The target is 50S ribosomal protein L25 from Staphylococcus aureus, a component of the large ribosomal subunit. The site of interest spans a helical stretch, nearby strands and several loops, with both hydrophobic and charged side chains on offer. Our binder is a nanobody, numbered sequentially along its chain. Every structure and binding outcome here comes from computation, with nothing measured at the bench.

The target sequence: MASLKSIIRQGKQTRSDLKQLRKSGKVPAVVYGYGTKNVSVKVDEVEFIKVIREVGRNGVIELGVGSKTIKVMVADYQFDPLKNQITHIDFLAINMSEDVLLKYQFN

The starting nanobody: EVQLVESGGGTVQPGGSLRLSCEVSGTTRIIYLMGWDRQAPGKQRELVATILGKTRIYYADSVKGRFAISRDKDKNTVYLEMNNLKPEDTAVYYCDVMLPSPGQTLLLGSWGQGTQVTVSS

The predicted pose of the binder on its target:
């Protein structure tokens, strides 16, 4: 299990705002699921890659959101083949249990 | 299937230089990430250098300023120029890649047999 920090994105963001965010090395993301309302965040792309290399595509991530830590999985991501870039990440908040953790450890 | 062939390893004295190369074949998909990991005996594999997308380069702190990664866009080939080598750089160096798939599954840990780099005093 690996940790990833995020920064909450407040307010409505234009397409230009998101392009600038990606140029700065961040990836816009959303967190949703059990116990979590939809929260817009951004994460550092290199740190996200390090986490995925450590825990795998289906691994559990401890995502820092504001002052809280939320256990998530990568539910989906968007990729732009023309720009060769991950453009968005969906994080699914999960309700951690002993059985869930054992299942992911064996995958 | 994606194939990776590493080359350029060898034995050098401290302060020496080596250039690693890796050719990626067996795919027509765009490669999102190309880079290098290393594993020293008794240690865990660590990320050394990577190129994400077209422009973003990352180096581990231990190699920053001494190693340079570059990519041949046309050949899907990645290079690691290693300068001012130290005994602590002794490891097997693995080329690695990530590709997005139509099922949105990243390919992790796709690397070859590795190439040995030995820095002996």
């Amino acid at each position: 299990m690996a940790s990833l920090k995020s920064i909450i994105r407040q307010g409505k963001q234009t397409r230009s705002d998101l392009k600038q965010l990606r140029k700065s090395g961040k990836v816009p993301a959303v967190v949703y699921g059990y116990g979590t309302k939809n929260v817009s965040v951004k994460v550092d792309e290199v740190e996200f890659i390090k986490v995925i290399r450590e825990v795998g595509r289906n691994g559990v991530i401890e995502l820092g959101v504001g002052s809280k830590t939320i256990k998530v999985m990568v539910a989906d991501y968007q990729f732009d083949p023309l720009k060769n870039q991950i453009t968005h990440i969906d994080f699914l908040a999960i309700n951690m249990s002993e059985d869930v953790l054992l299942k992911y450890q064996f995958n | 299937e994606v194939q990776l062939v590493e080359s350029g390893g060898g034995t050098v004295q401290p302060g020496g230089s080596l250039r690693l190369s890796c050719e990626v074949s067996g795919t027509t998909r765009i490669i999102y990430l190309m880079g290098w990991d290393r594993q020293a005996p008794g240690k865990q594999r660590e990320l050394v250098a990577t190129i994400l997308g077209k422009t973003r380069i990352y180096y581990a702190d231990s190699v920053k300023g001494r190693f340079a990664i570059s990519r041949d866009k046309d050949k899907n080939t990645v290079y690691l120029e290693m300068n001012n080598l130290k005994p602590e750089d002794t490891a097997v160096y693995y080329c690695d890649v990530m590709l997005p798939s139509p099922g949105q599954t990243l390919l992790l840990g796709s690397w070859g047999q590795g190439t040995q780099v030995t820095v002996s005093s």

Each mutant is built on the running best and compared with it. That role first falls to the starting nanobody, which the modelling cannot place on the target with confidence, so its residues have no dependable contacts to describe.

We begin with L52V in CDR2 and T105S in CDR3, each of which trims a side chain while keeping its character. The pair is predicted to be neutral. The mutant has no settled position on the target either, and the starting design stays.

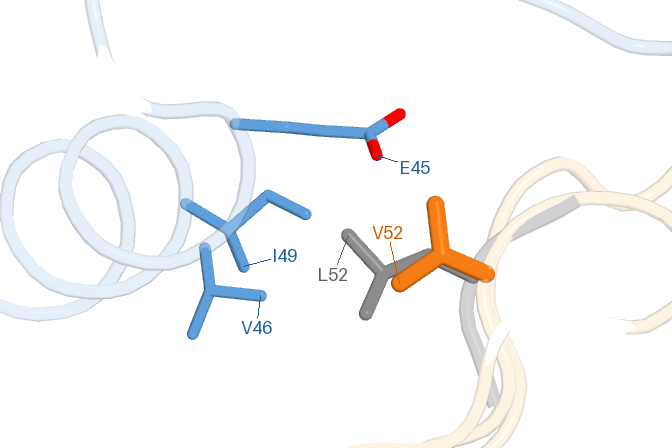
L52V beside the target's Glu45, Val46 and Ile49, with the old side chain in gray, the new one in orange and target residues in blue. Each close-up shows one of several predicted models, with close polar atoms joined by dashes; the discussion ignores those that don't recur across predictions.

I30K puts a positive charge into CDR1, while K54S removes one from CDR2. Computed binding stays about level. The placement remains uncertain, and neither mutation is kept.

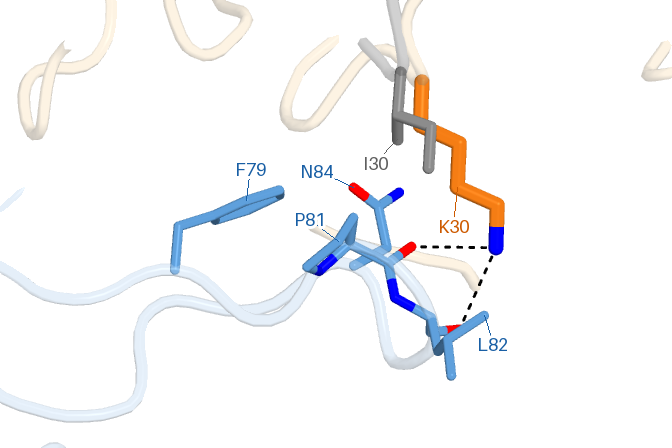
I30K with the target's Phe79, Pro81, Leu82 and Asn84.

G53L gives a CDR2 glycine a bulky hydrophobic side chain. This mutant is predicted to bind worse. There are no reliable contacts to explain why, but glycine fits tight spaces and allows backbone angles that other residues resist, and the loop may need one of those properties.

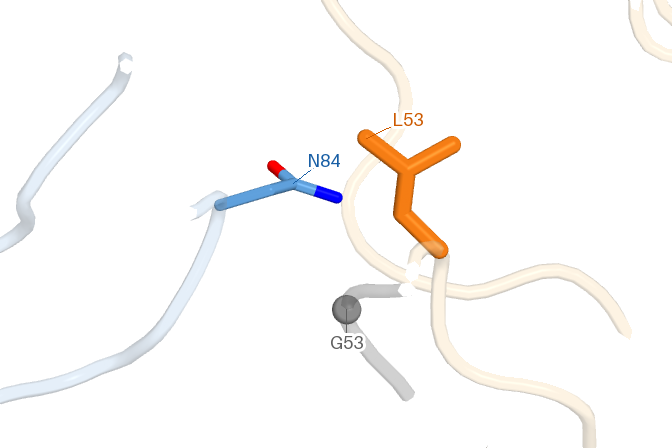
G53L near the target's Asn84.

Next, G53Y puts an aromatic ring at the same position, and R56H swaps a nearby CDR2 arginine for histidine. The combination is computed to be unfavorable, again without a trustworthy pose. That fits a preference for glycine at 53, though the histidine could share the blame.

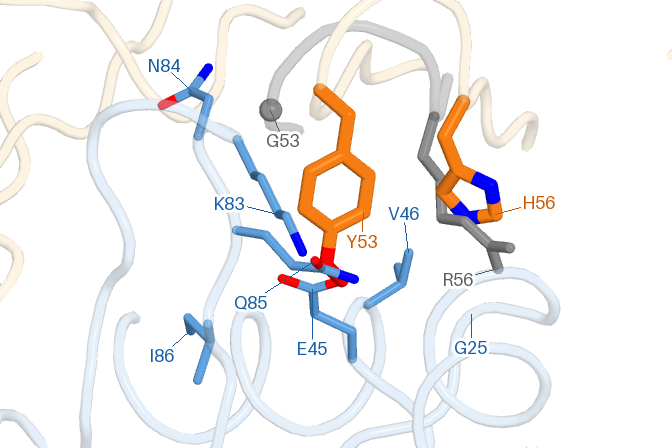
R56H and G53Y with the target's Gly25, Glu45, Val46 and Lys83 through Ile86.

R56T replaces that arginine with a small polar residue, and L108M makes a CDR3 side chain more flexible. Predicted binding hardly moves. The nanobody still finds no definite way to sit on the target, and the running best is unchanged.

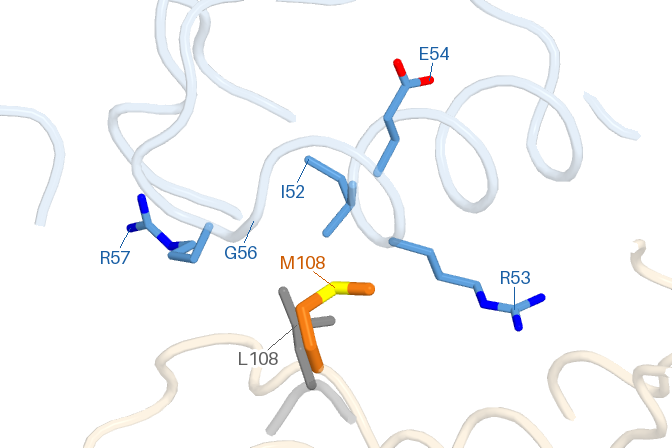
L108M near the target's Ile52, Arg53, Glu54, Gly56 and Arg57.

Y58N exchanges a CDR2 ring for a short amide, together with L106I, which shifts the branch point of a CDR3 side chain. Computed binding goes down. With no dependable structure before or after, the cause is unclear.

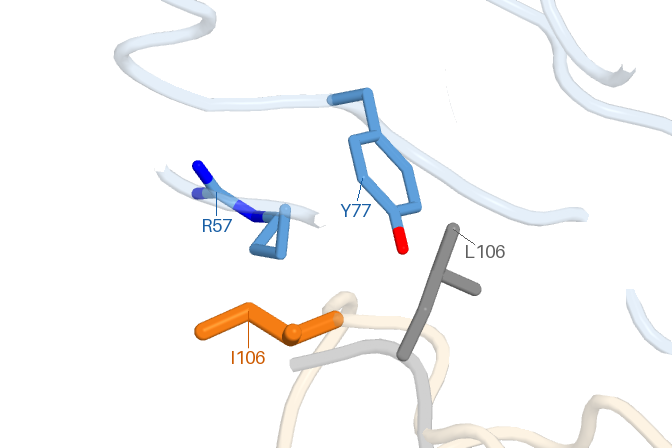
L106I with the target's Arg57 and Tyr77, the old binder laid onto the new pose.

G53L returns, this time with L106V shortening the CDR3 leucine. The pair is predicted to impair binding, and the pose stays unresolved. G53L was already unfavorable alone, so we learn little about the valine.

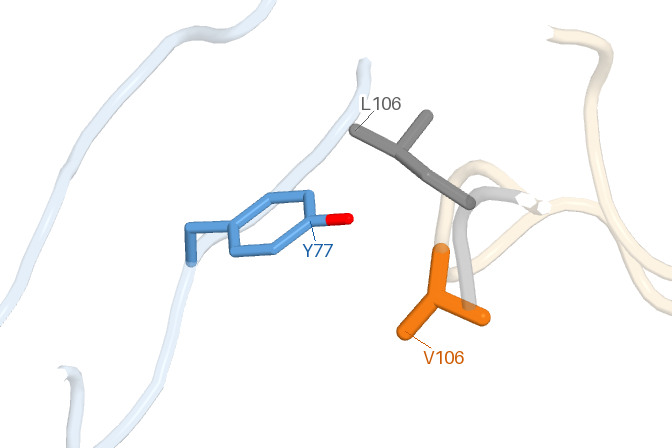
L106V near the target's Tyr77, the old binder laid onto the new pose.

K54D reverses a charge in CDR2, and Q104L turns a polar CDR3 residue hydrophobic. Neither old residue has an established partner. This mutant is predicted to bind better and becomes the running best, carrying both mutations forward.

There is now a pose we can read. The binder's Asp54 hydrogen bonds to the target's Asn84, and the backbone of its Leu104 hydrogen bonds to the target's Arg57. Aspartate is a good acceptor for an asparagine amide, and it may also suit the neighborhood of the target's Lys83 better than lysine does. The mutations arrive together, so neither can claim the gain alone.

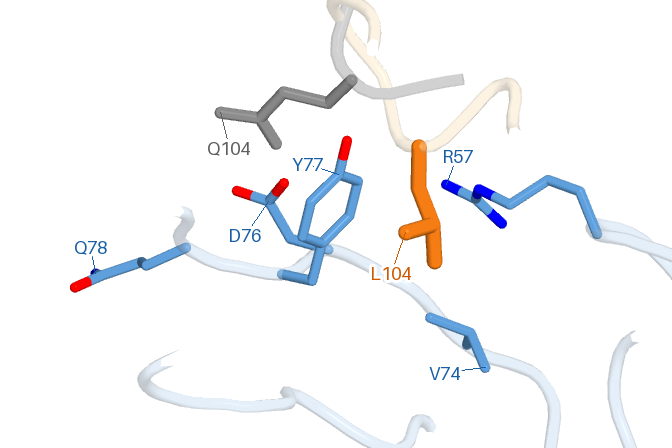
Q104L among the target's Arg57, Val74, Asp76, Tyr77 and Gln78.

G53N and L104K come next. The binder's Gly53 only grazes the target's Asn84, while Leu104 has its backbone bond to the target's Arg57. The pair is predicted to be deleterious and is dropped.

The new Asn53 merely brushes the target's Lys83, Asn84 and Gln85. Lys104 lies against the target's Asp76 and forms a salt bridge with it, in place of the Arg57 bond. An exposed salt bridge competes with water and may repay too little, or the cost may again come from losing the glycine.

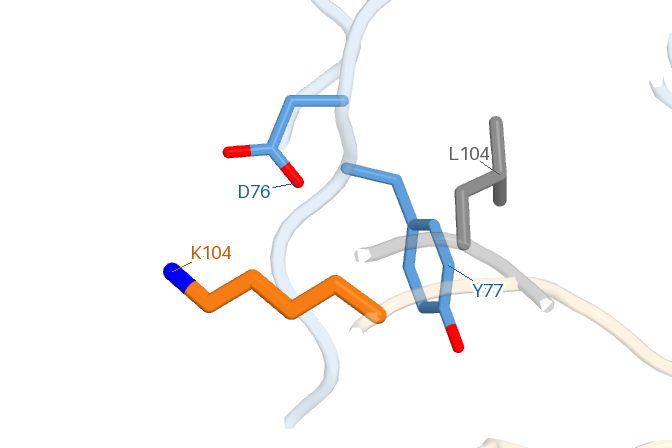
L104K with the target's Asp76 and Tyr77, the old binder laid onto the new pose.

Y32W enlarges a CDR1 ring, and G53Y again replaces the glycine that skims the target's Asn84. The binder's Tyr32 hydrogen bonds to the target's Glu45 and rests on its Ile49, Phe79 and Ile86. Computed binding goes down sharply, and the nanobody loses its defined position. Tryptophan lacks the hydroxyl and may be too wide for this spot, but the tyrosine at 53 is also a suspect.

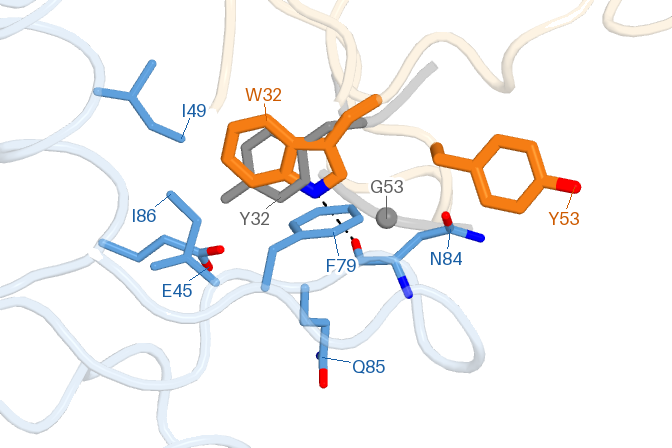
Y32W and G53Y with the target's Glu45, Ile49, Phe79, Asn84, Gln85 and Ile86.

L52I and R56L both alter CDR2. The binder's Leu52 leans on the target's Glu45. Its Arg56 forms a salt bridge with that glutamate, hydrogen bonds to the backbone of the target's Arg22 and lies against the target's Gly25. Together the mutations are predicted to improve binding, and both join the running best.

The binder's Ile52 now reaches the target's Val46 and Ile49 as well as Glu45, and Leu56 settles on the target's Glu45 and Val46. Elsewhere, the binder's Tyr58 and Leu104 lose their hydrogen bonds to the target's Lys50 and Arg57, and its Leu108 leaves the target's Ile52. Closer hydrophobic packing on the helix seems to outweigh these losses and the missing salt bridge, although we cannot divide the credit between the mutations.

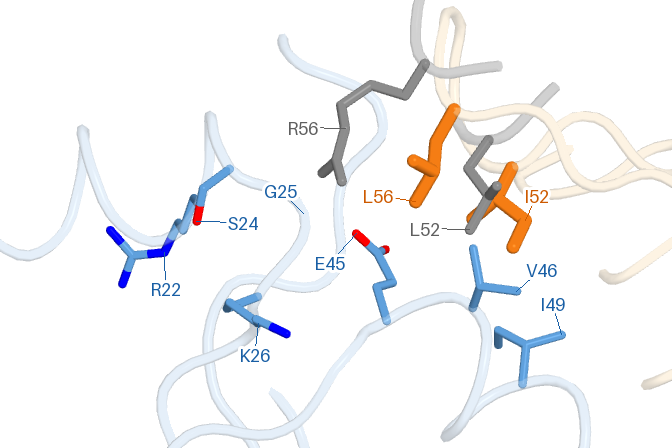
R56L and L52I with the target's Arg22, Gly25, Glu45, Val46 and Ile49.

L56I changes only the shape of the side chain resting on the target's Glu45 and Val46. It is predicted to be strongly deleterious, and no reliable pose survives. Isoleucine branches right next to the backbone, which may crowd the loop or keep it from reaching the helix as leucine does. Hydrophobicity alone is apparently not enough here.

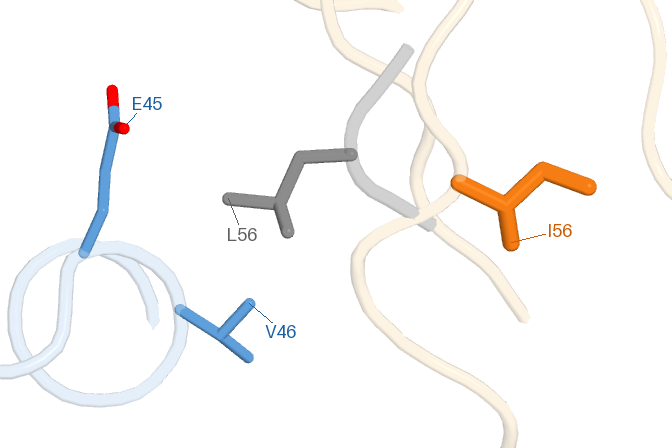
L56I beside the target's Glu45 and Val46, the mutant laid onto the earlier design's pose.

L33V shortens a CDR1 residue that touches the target's Ile49. Computed binding goes up, and the valine is carried forward. It keeps the Ile49 contact, while the neighboring Tyr32 gains packing against the target's Asn84. The smaller side chain probably lets CDR1 seat itself a little better.

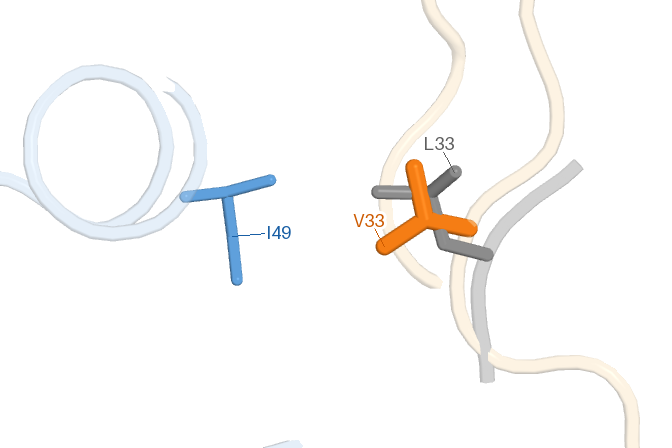
L33V against the target's Ile49.

R29F in CDR1 and G109P in CDR3 change residues that have no consistent contact with the target. The mutant is predicted to bind far worse, and its placement becomes uncertain. The old contacts offer no explanation. Proline may force CDR3 out of shape, or an exposed phenylalanine may disturb CDR1.

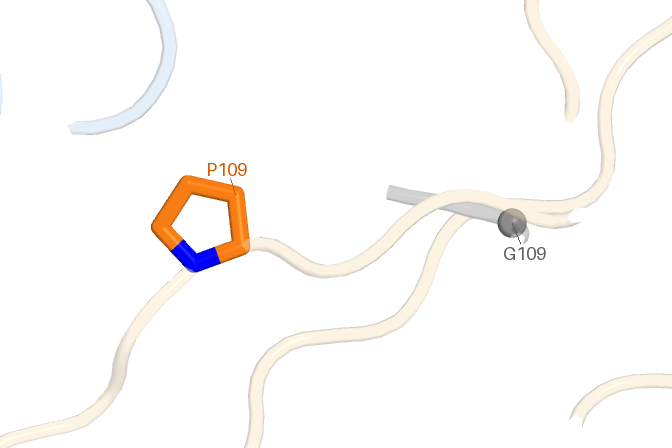
G109P, with the mutant laid onto the earlier design's pose and no target residue close enough to draw.

Y32T and D54H act on residues that both meet the target's Asn84. The binder's Asp54 hydrogen bonds to it, while Tyr32 bonds to the target's Glu45 and nestles among its Ile49, Phe79, Asn84, Gln85 and Ile86. This pair is computed to be highly unfavorable, leaving no dependable pose. Threonine is likely too short to fill the ring's place, and histidine may not reproduce the aspartate's bond. Either could account for the drop.

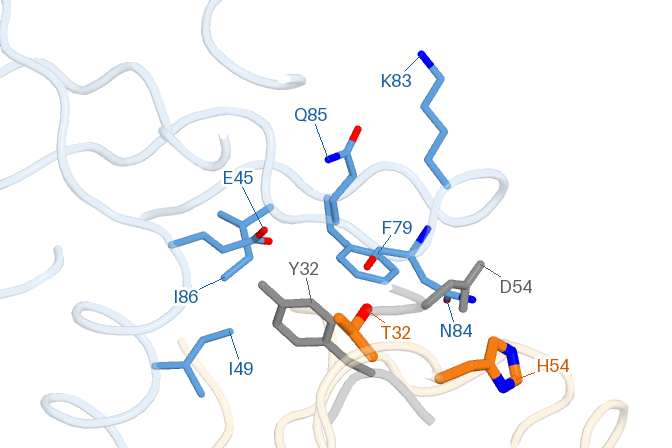
Y32T and D54H with the target's Glu45, Ile49, Phe79 and Lys83 through Ile86.

T105R puts a long, charged side chain at a CDR3 position with no lasting target contact. The mutation is predicted to be neutral and is not kept. Arginine finds no regular partner either, suggesting that this position faces solvent.

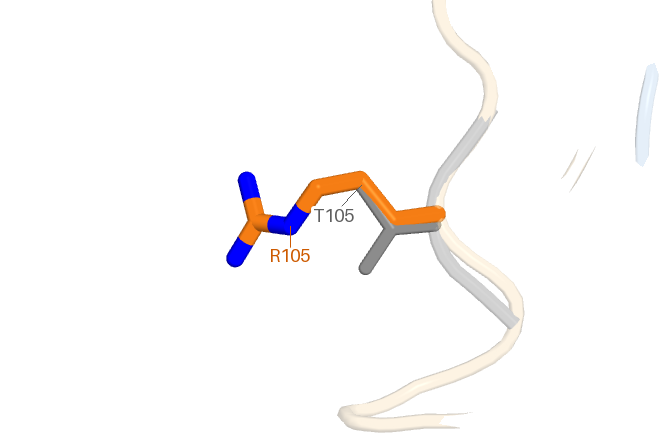
T105R, with no target residue close enough to draw.

I52L restores the original CDR2 leucine, and P100I replaces a CDR3 proline. The binder's Ile52 sits on the target's Glu45, Val46 and Ile49, while Pro100 lies on the target's Phe79 and makes a backbone hydrogen bond to its Tyr77. The pair is predicted to impair binding severely.

Leu52 touches the same residues as before, and Ile100 packs against the target's Tyr77 and Phe79. However, the backbone bonds from binder positions 100 and 103 to the target's Tyr77 vanish, as does the bond from Asp54 to the target's Asn84. Proline may have been holding CDR3 in the shape needed to pair with that strand, though a contribution from I52L cannot be excluded.

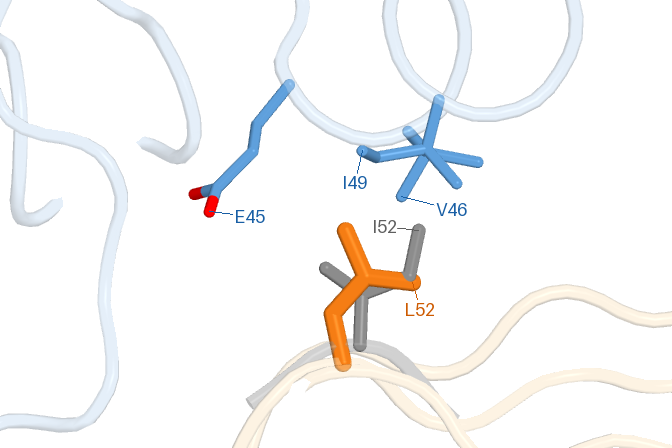
I52L beside the target's Glu45, Val46 and Ile49.

The overall best design is the one that emerged from L33V, which also carries L52I, K54D, R56L and Q104L. It is predicted to bind far better than the start, and its modelled interface is confident.

Its sequence: EVQLVESGGGTVQPGGSLRLSCEVSGTTRIIYVMGWDRQAPGKQRELVATIIGDTLIYYADSVKGRFAISRDKDKNTVYLEMNNLKPEDTAVYYCDVMLPSPGLTLLLGSWGQGTQVTVSS

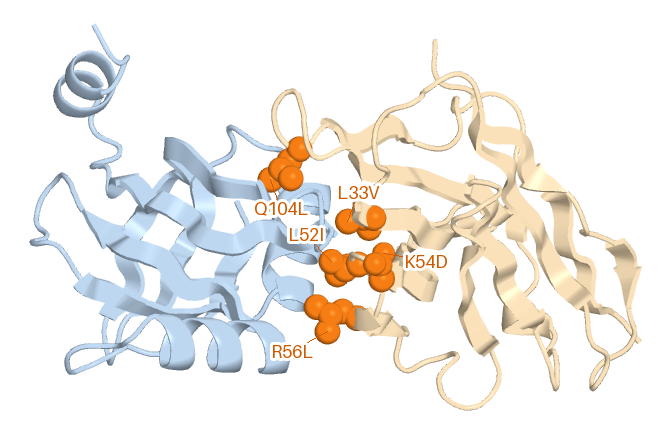
The final complex, with the target in pale blue, the binder in pale orange and side chains that differ from the start as orange spheres.

What does this target want? The predictions favor well-fitted hydrophobic side chains along its helix: binder Val33, Ile52, Leu56, Tyr58 and Met98 together cover the surface around the target's Val46, Ile49, Lys50 and Ile52. They also favor tyrosine at binder position 32, which bonds to the target's Glu45 while its ring spans the space between the helix and the target's Phe79 and Ile86.

Polar contacts frame this core in the model. The binder's Asp54 and the backbone of its Ile31 bond to the target's Asn84. In CDR3, Pro100, Gly103 and Leu104 make backbone bonds to the target's Tyr77, with the leucine also resting on the target's Phe48, Tyr77 and Ile86. The target's Arg53 forms salt bridges with the binder's Asp37 and Asp96 and is flanked by its Leu47 and Leu106, though the acidic pair was never varied.

The clearest things to avoid, according to the predictions, are a bulky residue in place of the binder's Gly53 and isoleucine at 56. Replacing its Tyr32, Asp54, Pro100 or Gly109, or putting lysine at 104, also looks risky, but that evidence comes only from paired mutations. Position 105 appears tolerant. Overall, the predictions favor close packing and preserved loop shape over simply adding bulk or a salt bridge.